The binder covers a mostly helical face of a YozE SAM-like domain-containing protein from Sphingomonadales, where hydrophobic side chains lie among aspartates and glutamines.

Target sequence: MPDTNDPESYLRKREPFGRWLIAQRDRGDWVDDLANAARGDRTFPKDGDPEAVRAHLRAQQADGDVFQAVDDAETDWLSY

Starting antibody Fv: VH: QVQLVQSGAEVKKPGASVKVSCKASGYTSNPYSIHWVRQAPGQGLEWMGRINEDDGGTKYAPRLQDRVTMTRDTSTSTVYMELSSLRSEDTAVYYCARQVYSIIHLGRGLDYWGQGTTVTVSS VL: DVVMTQSPLSLPVTLGQPASISCKSSQSLVRHNGIIRLNWFQQRPGQSPRRLIYKLSNRDSGVPDRFSGSGSGTDFTLKISRVEAEDVGVYYCMQHTKSPITFGQGTRLEIK

Predicted complex (target, then binder):
Amino acid sequence: MPDTNDPESYLRKREPFGRWLIAQRDRGDWVDDLANAARGDRTFPKDGDPEAVRAHLRAQQADGDVFQAVDDAETDWLSY
Amino acid sequence: QVQLVQSGAEVKKPGASVKVSCKASGYTSNPYSIHWVRQAPGQGLEWMGRINEDDGGTKYAPRLQDRVTMTRDTSTSTVYMELSSLRSEDTAVYYCARQVYSIIHLGRGLDYWGQGTTVTVSS
Amino acid sequence: DVVMTQSPLSLPVTLGQPASISCKSSQSLVRHNGIIRLNWFQQRPGQSPRRLIYKLSNRDSGVPDRFSGSGSGTDFTLKISRVEAEDVGVYYCMQHTKSPITFGQGTRLEIK
């Protein structure tokens, strides 16, 4: 359960992967393409974690290169 | 039906500018970018840059970045490419082409091309 | 920039015979997942370029199966198994793996 006495506790890991991803632009790598595609997908799980995004992509029968772009994006998301 | 329709031919003097339009129609759903590619007479294709339709973000070829500007008008689904300080070597056919993004496959590059716009730079 | 080098630049071919066009990149186009974003375009006389092949080996809709793309790393090939009169034109390879997008100089295919 979140610590209700520390209002900052839930803010530290606040940006869901889906929301972070759709904000990516002009990186010069294929995560840009993934972000562009995600912004146009009305059903994209914006509040989801990387596995929610992968589940969405599996349901759409996405090509393998899309999942590799998710892997690259997740690595960066975890490091920022 | 997807179409990219470009503005008509231009004749310009050295030092002038040219602004070529590319109007997109027949799109149904997916985000895209419009790329500009030119071809001098008897020569190959040279990528000039692209503009994202959704936010207007641009990327230019380093060799042209000081002279090229790309803009868009979302209300008319039209993008523009302006090339300034024209020289005779800028004489070319200028093409717009789109790259469509899909969550199923990221981008297949330049699937539809405009008809081309001839720009002639002569004294 | 990734330099794309095509050979030959001029390719006269007898009708019905195979043709092969080489494209070499100055850097590897392979990403970690093995995907190669290498396209082939055909430009018939007086026309806009037309995409034939995307992601190395995938034919676009409406492209005859006599066209095939292959390659690895830095070496890529477009093959036409039996050249027809309608195949006359200039063929370009293009990479869009790395910014900026770059094209080969083109290969002019002619019927001799």

Binder residues are marked VH or VL and numbered sequentially along each chain; unmarked residues belong to the target. All structures and binding outcomes here are computed predictions, with no experiment behind them. Each variant is made from and compared with the template, the best design so far, and its swaps are kept only if it becomes the new template.

What does VH D55G do in CDR-H2?

Prediction: It is expected to hurt. VH Asp55 lies against Arg25 and forms a salt bridge with it. Glycine has no side chain for either role, a likely reason for the decline, although the variant cannot be placed reliably on the target.

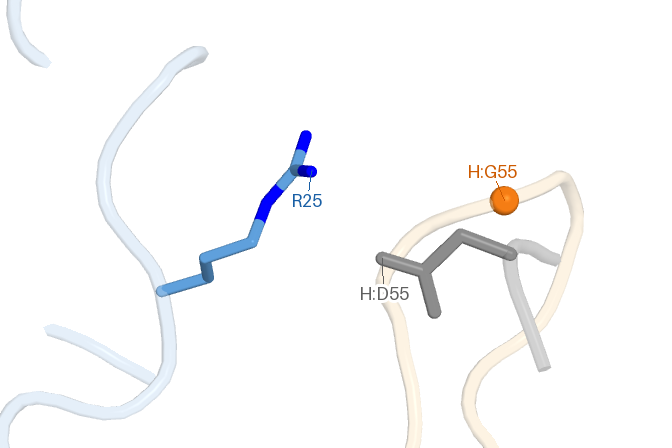
VH D55G is shown beside Arg25, with the old side chain in gray, the new in orange and target residues in blue. Dashes in these pictures mark polar contacts in a single prediction; a bond that most other predictions lack is treated as absent in the text.

How does VH H105L fare in CDR-H3?

Prediction: This swap is expected to hurt badly. VH His105 only grazes Asp63 and Val66, and the leucine variant has no dependable modelled position. Such light contacts do not explain so large a loss.

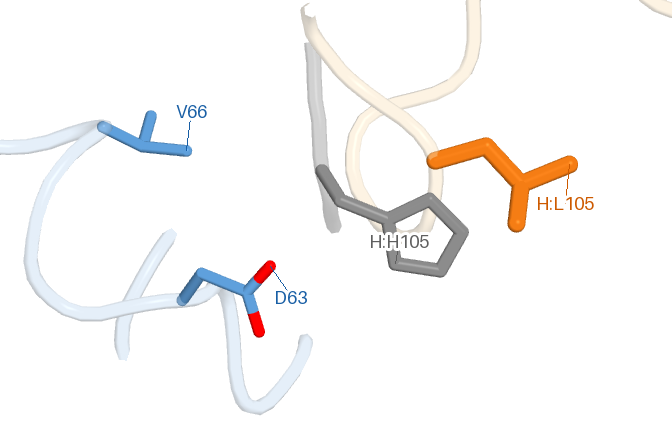
VH H105L is shown with Asp63 and Val66.

What follows from VH D54Q in CDR-H2?

Prediction: Little change is expected. VH Asp54 forms a salt bridge with Arg39, whereas the neutral glutamine merely brushes Gly40. A new salt bridge between VH Arg108 and Asp63 may offset the loss.

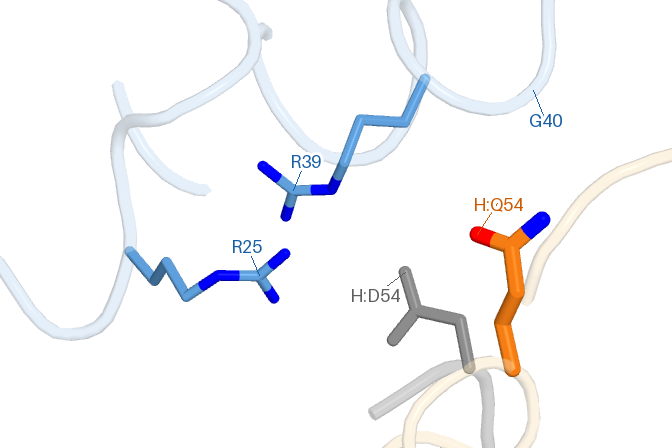
VH D54Q appears with Arg25, Arg39 and Gly40.

What is the effect of VH L106F in CDR-H3?

Prediction: It is expected to help greatly, and the variant becomes the template. VH Leu106 rests against Asp33, Leu34 and Val66. Phenylalanine keeps these and adds Trp30, Asp63, Asp65 and Ala69, so its broad ring probably fills the space between the helices more fully. Nearby, VH Ile103 leaves Ala37, Ala38 and Phe44, gaining contact with Ala62 and a backbone hydrogen bond to Asp63.

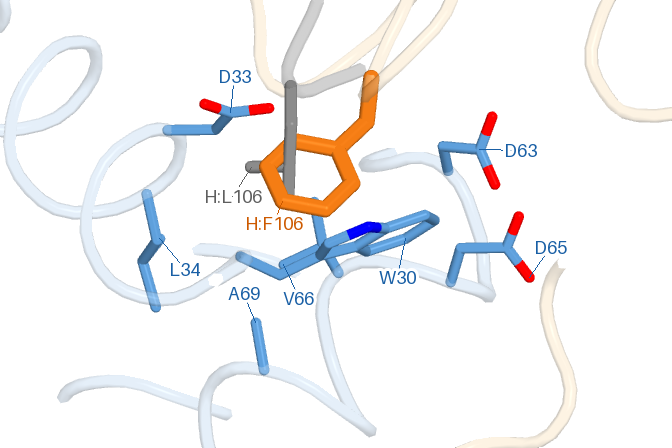
VH L106F sits among Trp30, Asp33, Leu34, Asp63, Asp65, Val66 and Ala69.

What happens with the neighbouring swaps VH F106V/G107Y?

Prediction: Together they are expected to hurt severely. The small valine reaches only Asp33 and Ala37. VH Gly107 scarcely meets Asp33, while tyrosine there takes over Trp30, Asp65, Val66 and Ala69 and hydrogen bonds to the Trp30 backbone. VH Ile103 also loses its backbone bond to Asp63. A ring next door apparently cannot stand in for the phenylalanine.

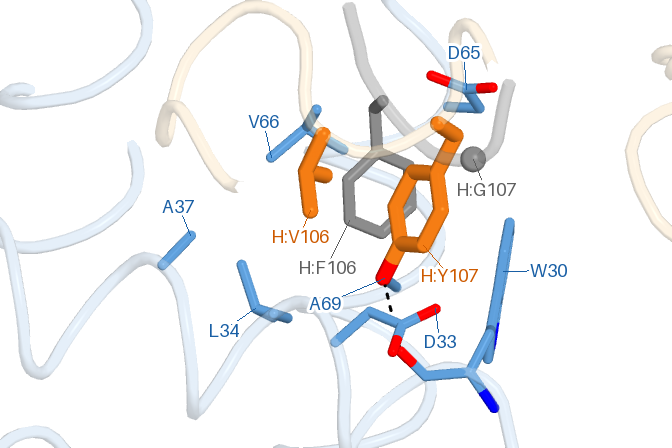
VH F106V/G107Y is drawn with Trp30, Asp33, Leu34, Ala37, Asp65, Val66 and Ala69.

How does VH D55L/S102R compare with the template?

Prediction: The pair is expected to hurt a great deal. Leucine cannot keep the VH Asp55 salt bridge to Arg25, and arginine adds bulk and charge where VH Ser102 just skims Ala37. No reliable complex emerges, and either swap could contribute.

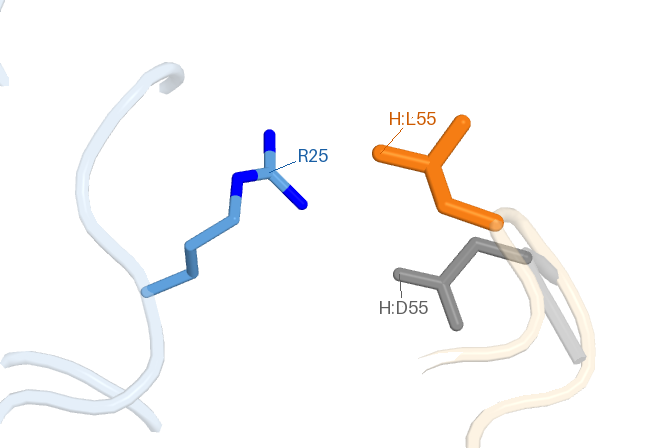
VH D55L is shown beside Arg25.

What does VH Y101M/F106K do in CDR-H3?

Prediction: It is expected to hurt sharply. The swaps remove VH Tyr101 from Asp33, Asp33's helix neighbours Asn36 and Ala37, and take VH Phe106 from between the helices. Lysine's charge may sit poorly beside Leu34 and Val66, but the variant's placement is uncertain and the effects cannot be separated.

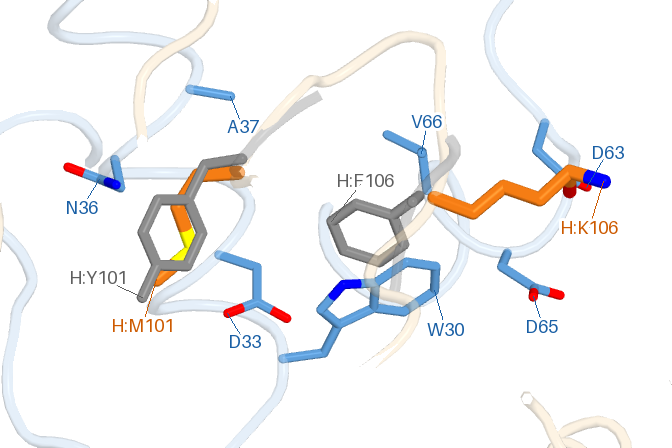
VH Y101M/F106K appears with Trp30, Asp33, Asn36, Ala37, Asp63, Asp65 and Val66.

What comes of VH I104L in the same loop?

Prediction: Binding is expected to stay about level. Isoleucine lightly touches Gln60, Gln61 and Asp63, and leucine does likewise while also skimming Ala62. VL Asn33 gains contact with Trp30. These similar side chains seem interchangeable at so loose a contact.

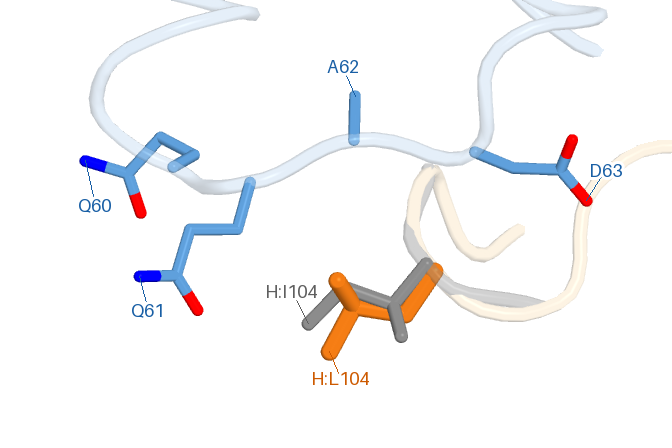
VH I104L lies beside Gln60, Gln61, Ala62 and Asp63.

How does VH F106M fare?

Prediction: Methionine is expected to hurt considerably. It retains Trp30, Asp33, Leu34, Val66 and Ala69 but loses Asp63 and Asp65. VH Ile103 shifts from Ala62 back to Ala37 and Ala38, and the backbone bond with Asp63 passes to VH Ile104. Hydrophobicity alone seems insufficient; the ring's flat, rigid shape probably matters.

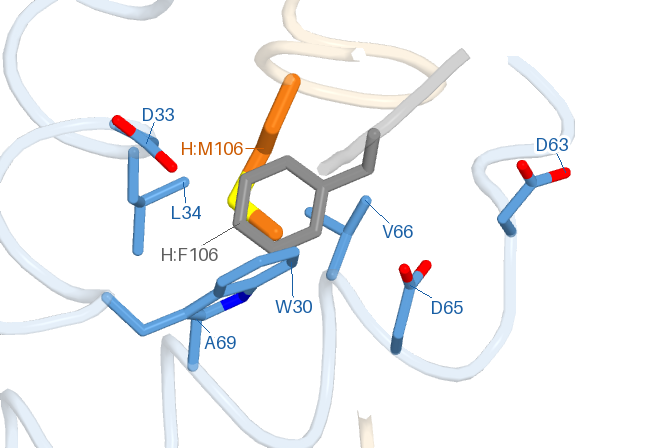
VH F106M is shown among Trp30, Asp33, Leu34, Asp63, Asp65, Val66 and Ala69.

What follows from VH P31I/F106D?

Prediction: These swaps are expected to hurt badly. In the template, VH Pro31 of CDR-H1 rests on Gly40 and VH Phe106 contacts Asp33, Asp63 and Asp65. Aspartate would lose the ring's packing and might repel those acids, but there is no trustworthy structure, and the proline swap may share the blame.

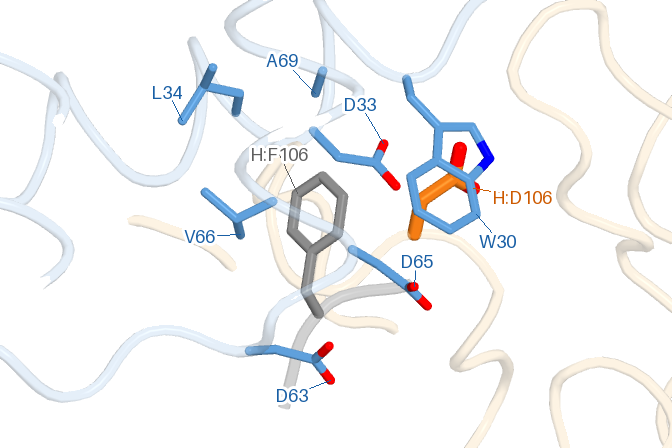
VH F106D is laid onto the template's pose, near Trp30, Asp33, Asp63 and Asp65.

What is the effect of VL N33E in CDR-L1?

Prediction: It is expected neither to help nor to hurt. VL Asn33 lies against Gln68, which glutamate only just reaches. That packing appears to contribute little in this template.

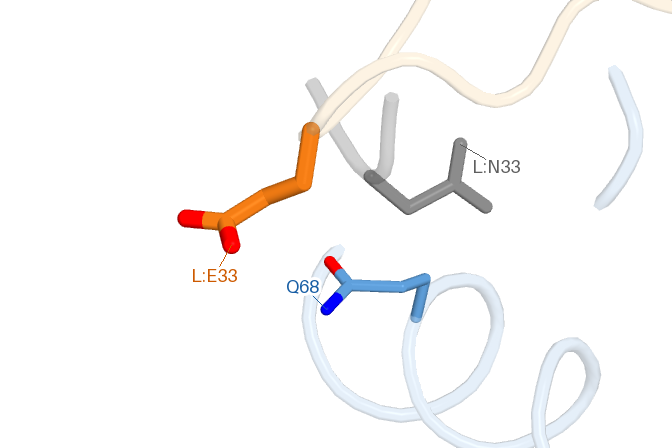
VL N33E is shown with Gln68, the old binder laid onto the new pose.

What happens with VH I103V/VL R37W?

Prediction: The combination is expected to help, and it becomes the template. Valine keeps isoleucine's contacts with Leu57, Gln60 and Ala62 and the backbone bond to Asp63, and adds Val66. In CDR-L1, VL Arg37 meets Trp30 and forms a salt bridge with Asp33; tryptophan lies against both and hydrogen bonds to Asp65. VL Arg31 also gains Trp30, and VL Asn33 a hydrogen bond to Gln68. Closer packing may outweigh the lost salt bridge, though neither swap can be credited alone.

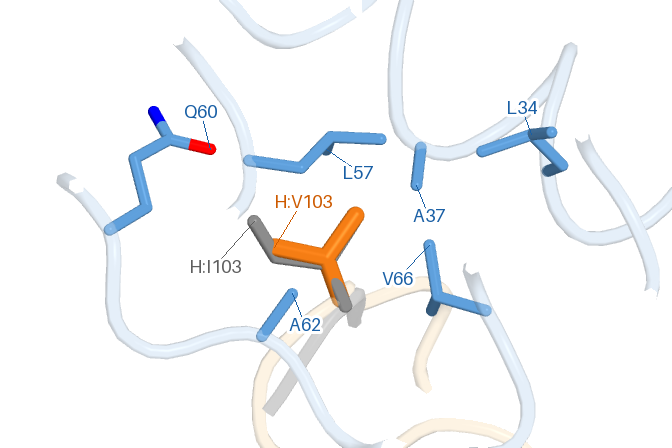
VH I103V appears with Leu34, Ala37, Leu57, Gln60, Ala62 and Val66.

How does VH S102G/VL I35W compare?

Prediction: It is expected to hurt heavily. VH Ser102 hardly touches Ala37, while VL Ile35 fits against Trp30, Asp65 and Gln68. Tryptophan might crowd that spot and glycine might loosen CDR-H3, but the modelled complex is too uncertain to tell.

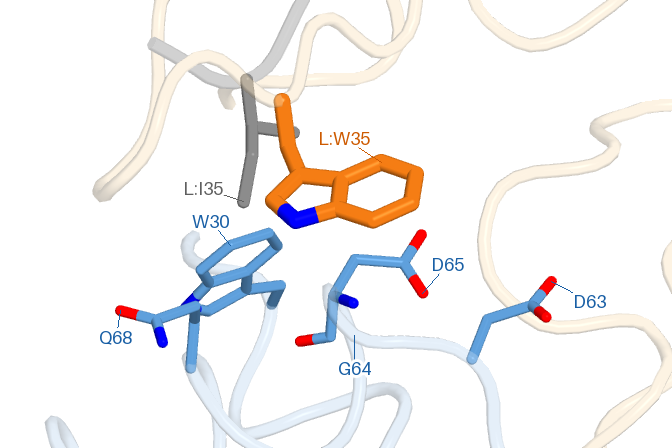
VL I35W is drawn with Trp30, Asp63, Gly64, Asp65 and Gln68.

What does VH F106P do?

Prediction: Proline is expected to hurt severely. It probably cannot span the space from Trp30 and Leu34 to Val66 and Ala69 as phenylalanine does, and it may bend the loop. Its own contacts cannot be modelled with confidence.

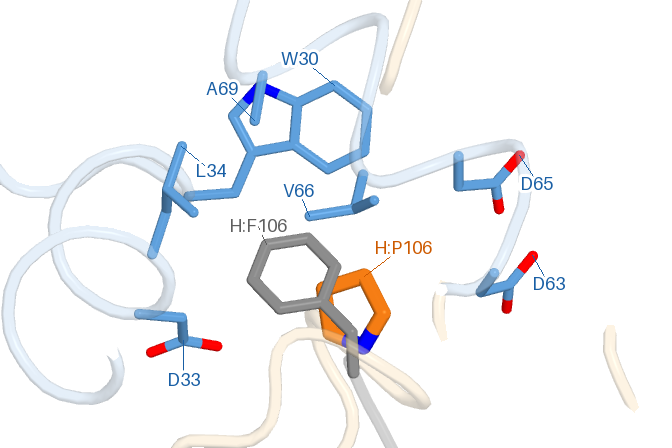
VH F106P is shown with Trp30, Asp33, Leu34, Asp63, Asp65, Val66 and Ala69.

What comes of VL R31I in CDR-L1?

Prediction: No real difference is expected. Arginine and isoleucine both rest on Trp30, suggesting that the charge is dispensable. VL His32 gains contact with Trp30, while VL Ile35 loses Gln68 and VL Trp37 loses its hydrogen bond to Asp65.

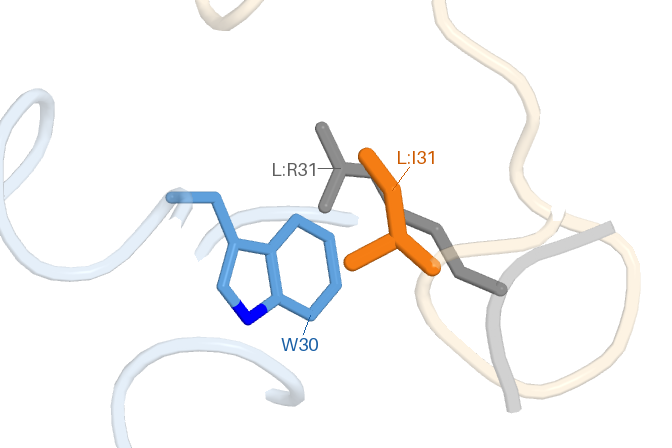
VL R31I lies beside Trp30.

How does VH F106D/VL R31F fare?

Prediction: The pair is expected to hurt greatly. Aspartate again replaces the ring among the target's acids, while phenylalanine replaces an arginine lying on Trp30. Lost packing and repulsion are plausible causes, but no reliable structure results and neither swap is tested alone.

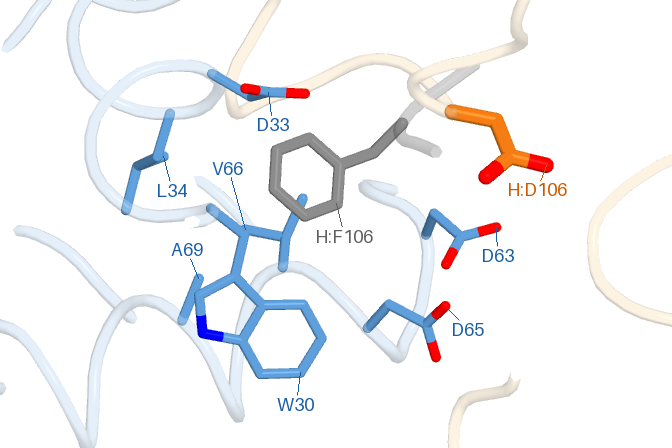
VH F106D is overlaid on the template's pose, with Trp30, Asp33, Leu34, Asp63, Asp65 and Val66.

What follows from VH V103K/VL W37R?

Prediction: This variant is expected to hurt binding badly. Lysine brings a charge to where VH Val103 meets Leu57, Ala62 and Val66, and arginine removes the VL Trp37 ring from Trp30 and Asp33. Earlier templates accommodate that arginine, so suspicion leans toward lysine, although the variant's placement is unresolved.

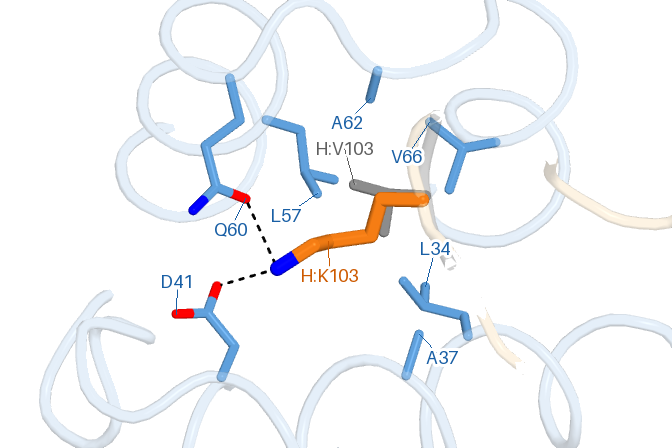
VH V103K appears with Leu34, Ala37, Asp41, Leu57, Gln60, Ala62 and Val66.

What is the effect of VL H32S/W37Y?

Prediction: Together these are expected to hurt a great deal. VL His32 lies against Asp72 and hydrogen bonds to it, whereas serine hardly reaches it. Tyrosine keeps Trp30 but lacks tryptophan's contacts with Asp33 and Asp65. VL Asn33 loses its bond to Gln68, and VL Ile35 leaves Trp30 and Gln68. CDR-L1 seems to loosen as a whole, and a regained salt bridge from VH Asp54 to Arg39 does not compensate.

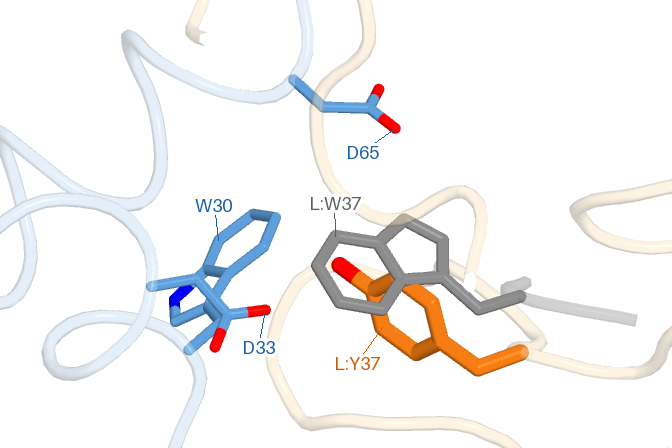
VL W37Y is shown with Trp30, Asp33 and Asp65.

The best design overall carries VH I103V/L106F and VL R37W. It has a confidently modelled interface and is predicted to bind far better than the start.

Final sequence: VH: QVQLVQSGAEVKKPGASVKVSCKASGYTSNPYSIHWVRQAPGQGLEWMGRINEDDGGTKYAPRLQDRVTMTRDTSTSTVYMELSSLRSEDTAVYYCARQVYSVIHFGRGLDYWGQGTTVTVSS VL: DVVMTQSPLSLPVTLGQPASISCKSSQSLVRHNGIIWLNWFQQRPGQSPRRLIYKLSNRDSGVPDRFSGSGSGTDFTLKISRVEAEDVGVYYCMQHTKSPITFGQGTRLEIK

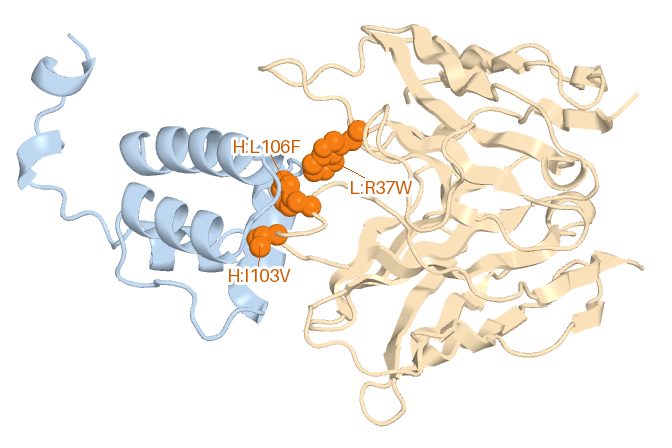
The whole final complex shows the target in pale blue and the binder in pale orange, with side chains that differ from the start as orange spheres.

Against this target, the predictions favor above all a phenylalanine at VH 106, spanning Trp30, Leu34, Val66 and Ala69; leucine, methionine and proline fall well short. Beside it they favor a branched hydrophobic residue at VH 103, its backbone bonded to Asp63, and an aspartate at VH 55 facing Arg25. VH His105 is worth keeping despite its sparse contacts. On evidence from paired swaps only, they also favor VH Tyr101 along Asp33 to Ala37, VL Trp37 and VL Ile35 against Trp30 and Asp65, and VL His32 at Asp72.

VH 54, VH 104, VL 31 and VL 33 each tolerate the single swap tried. The predictions disfavor variants that shrink or move the central ring, put a charge at VH 103 or VH 106, or broadly thin the contacts of CDR-L1.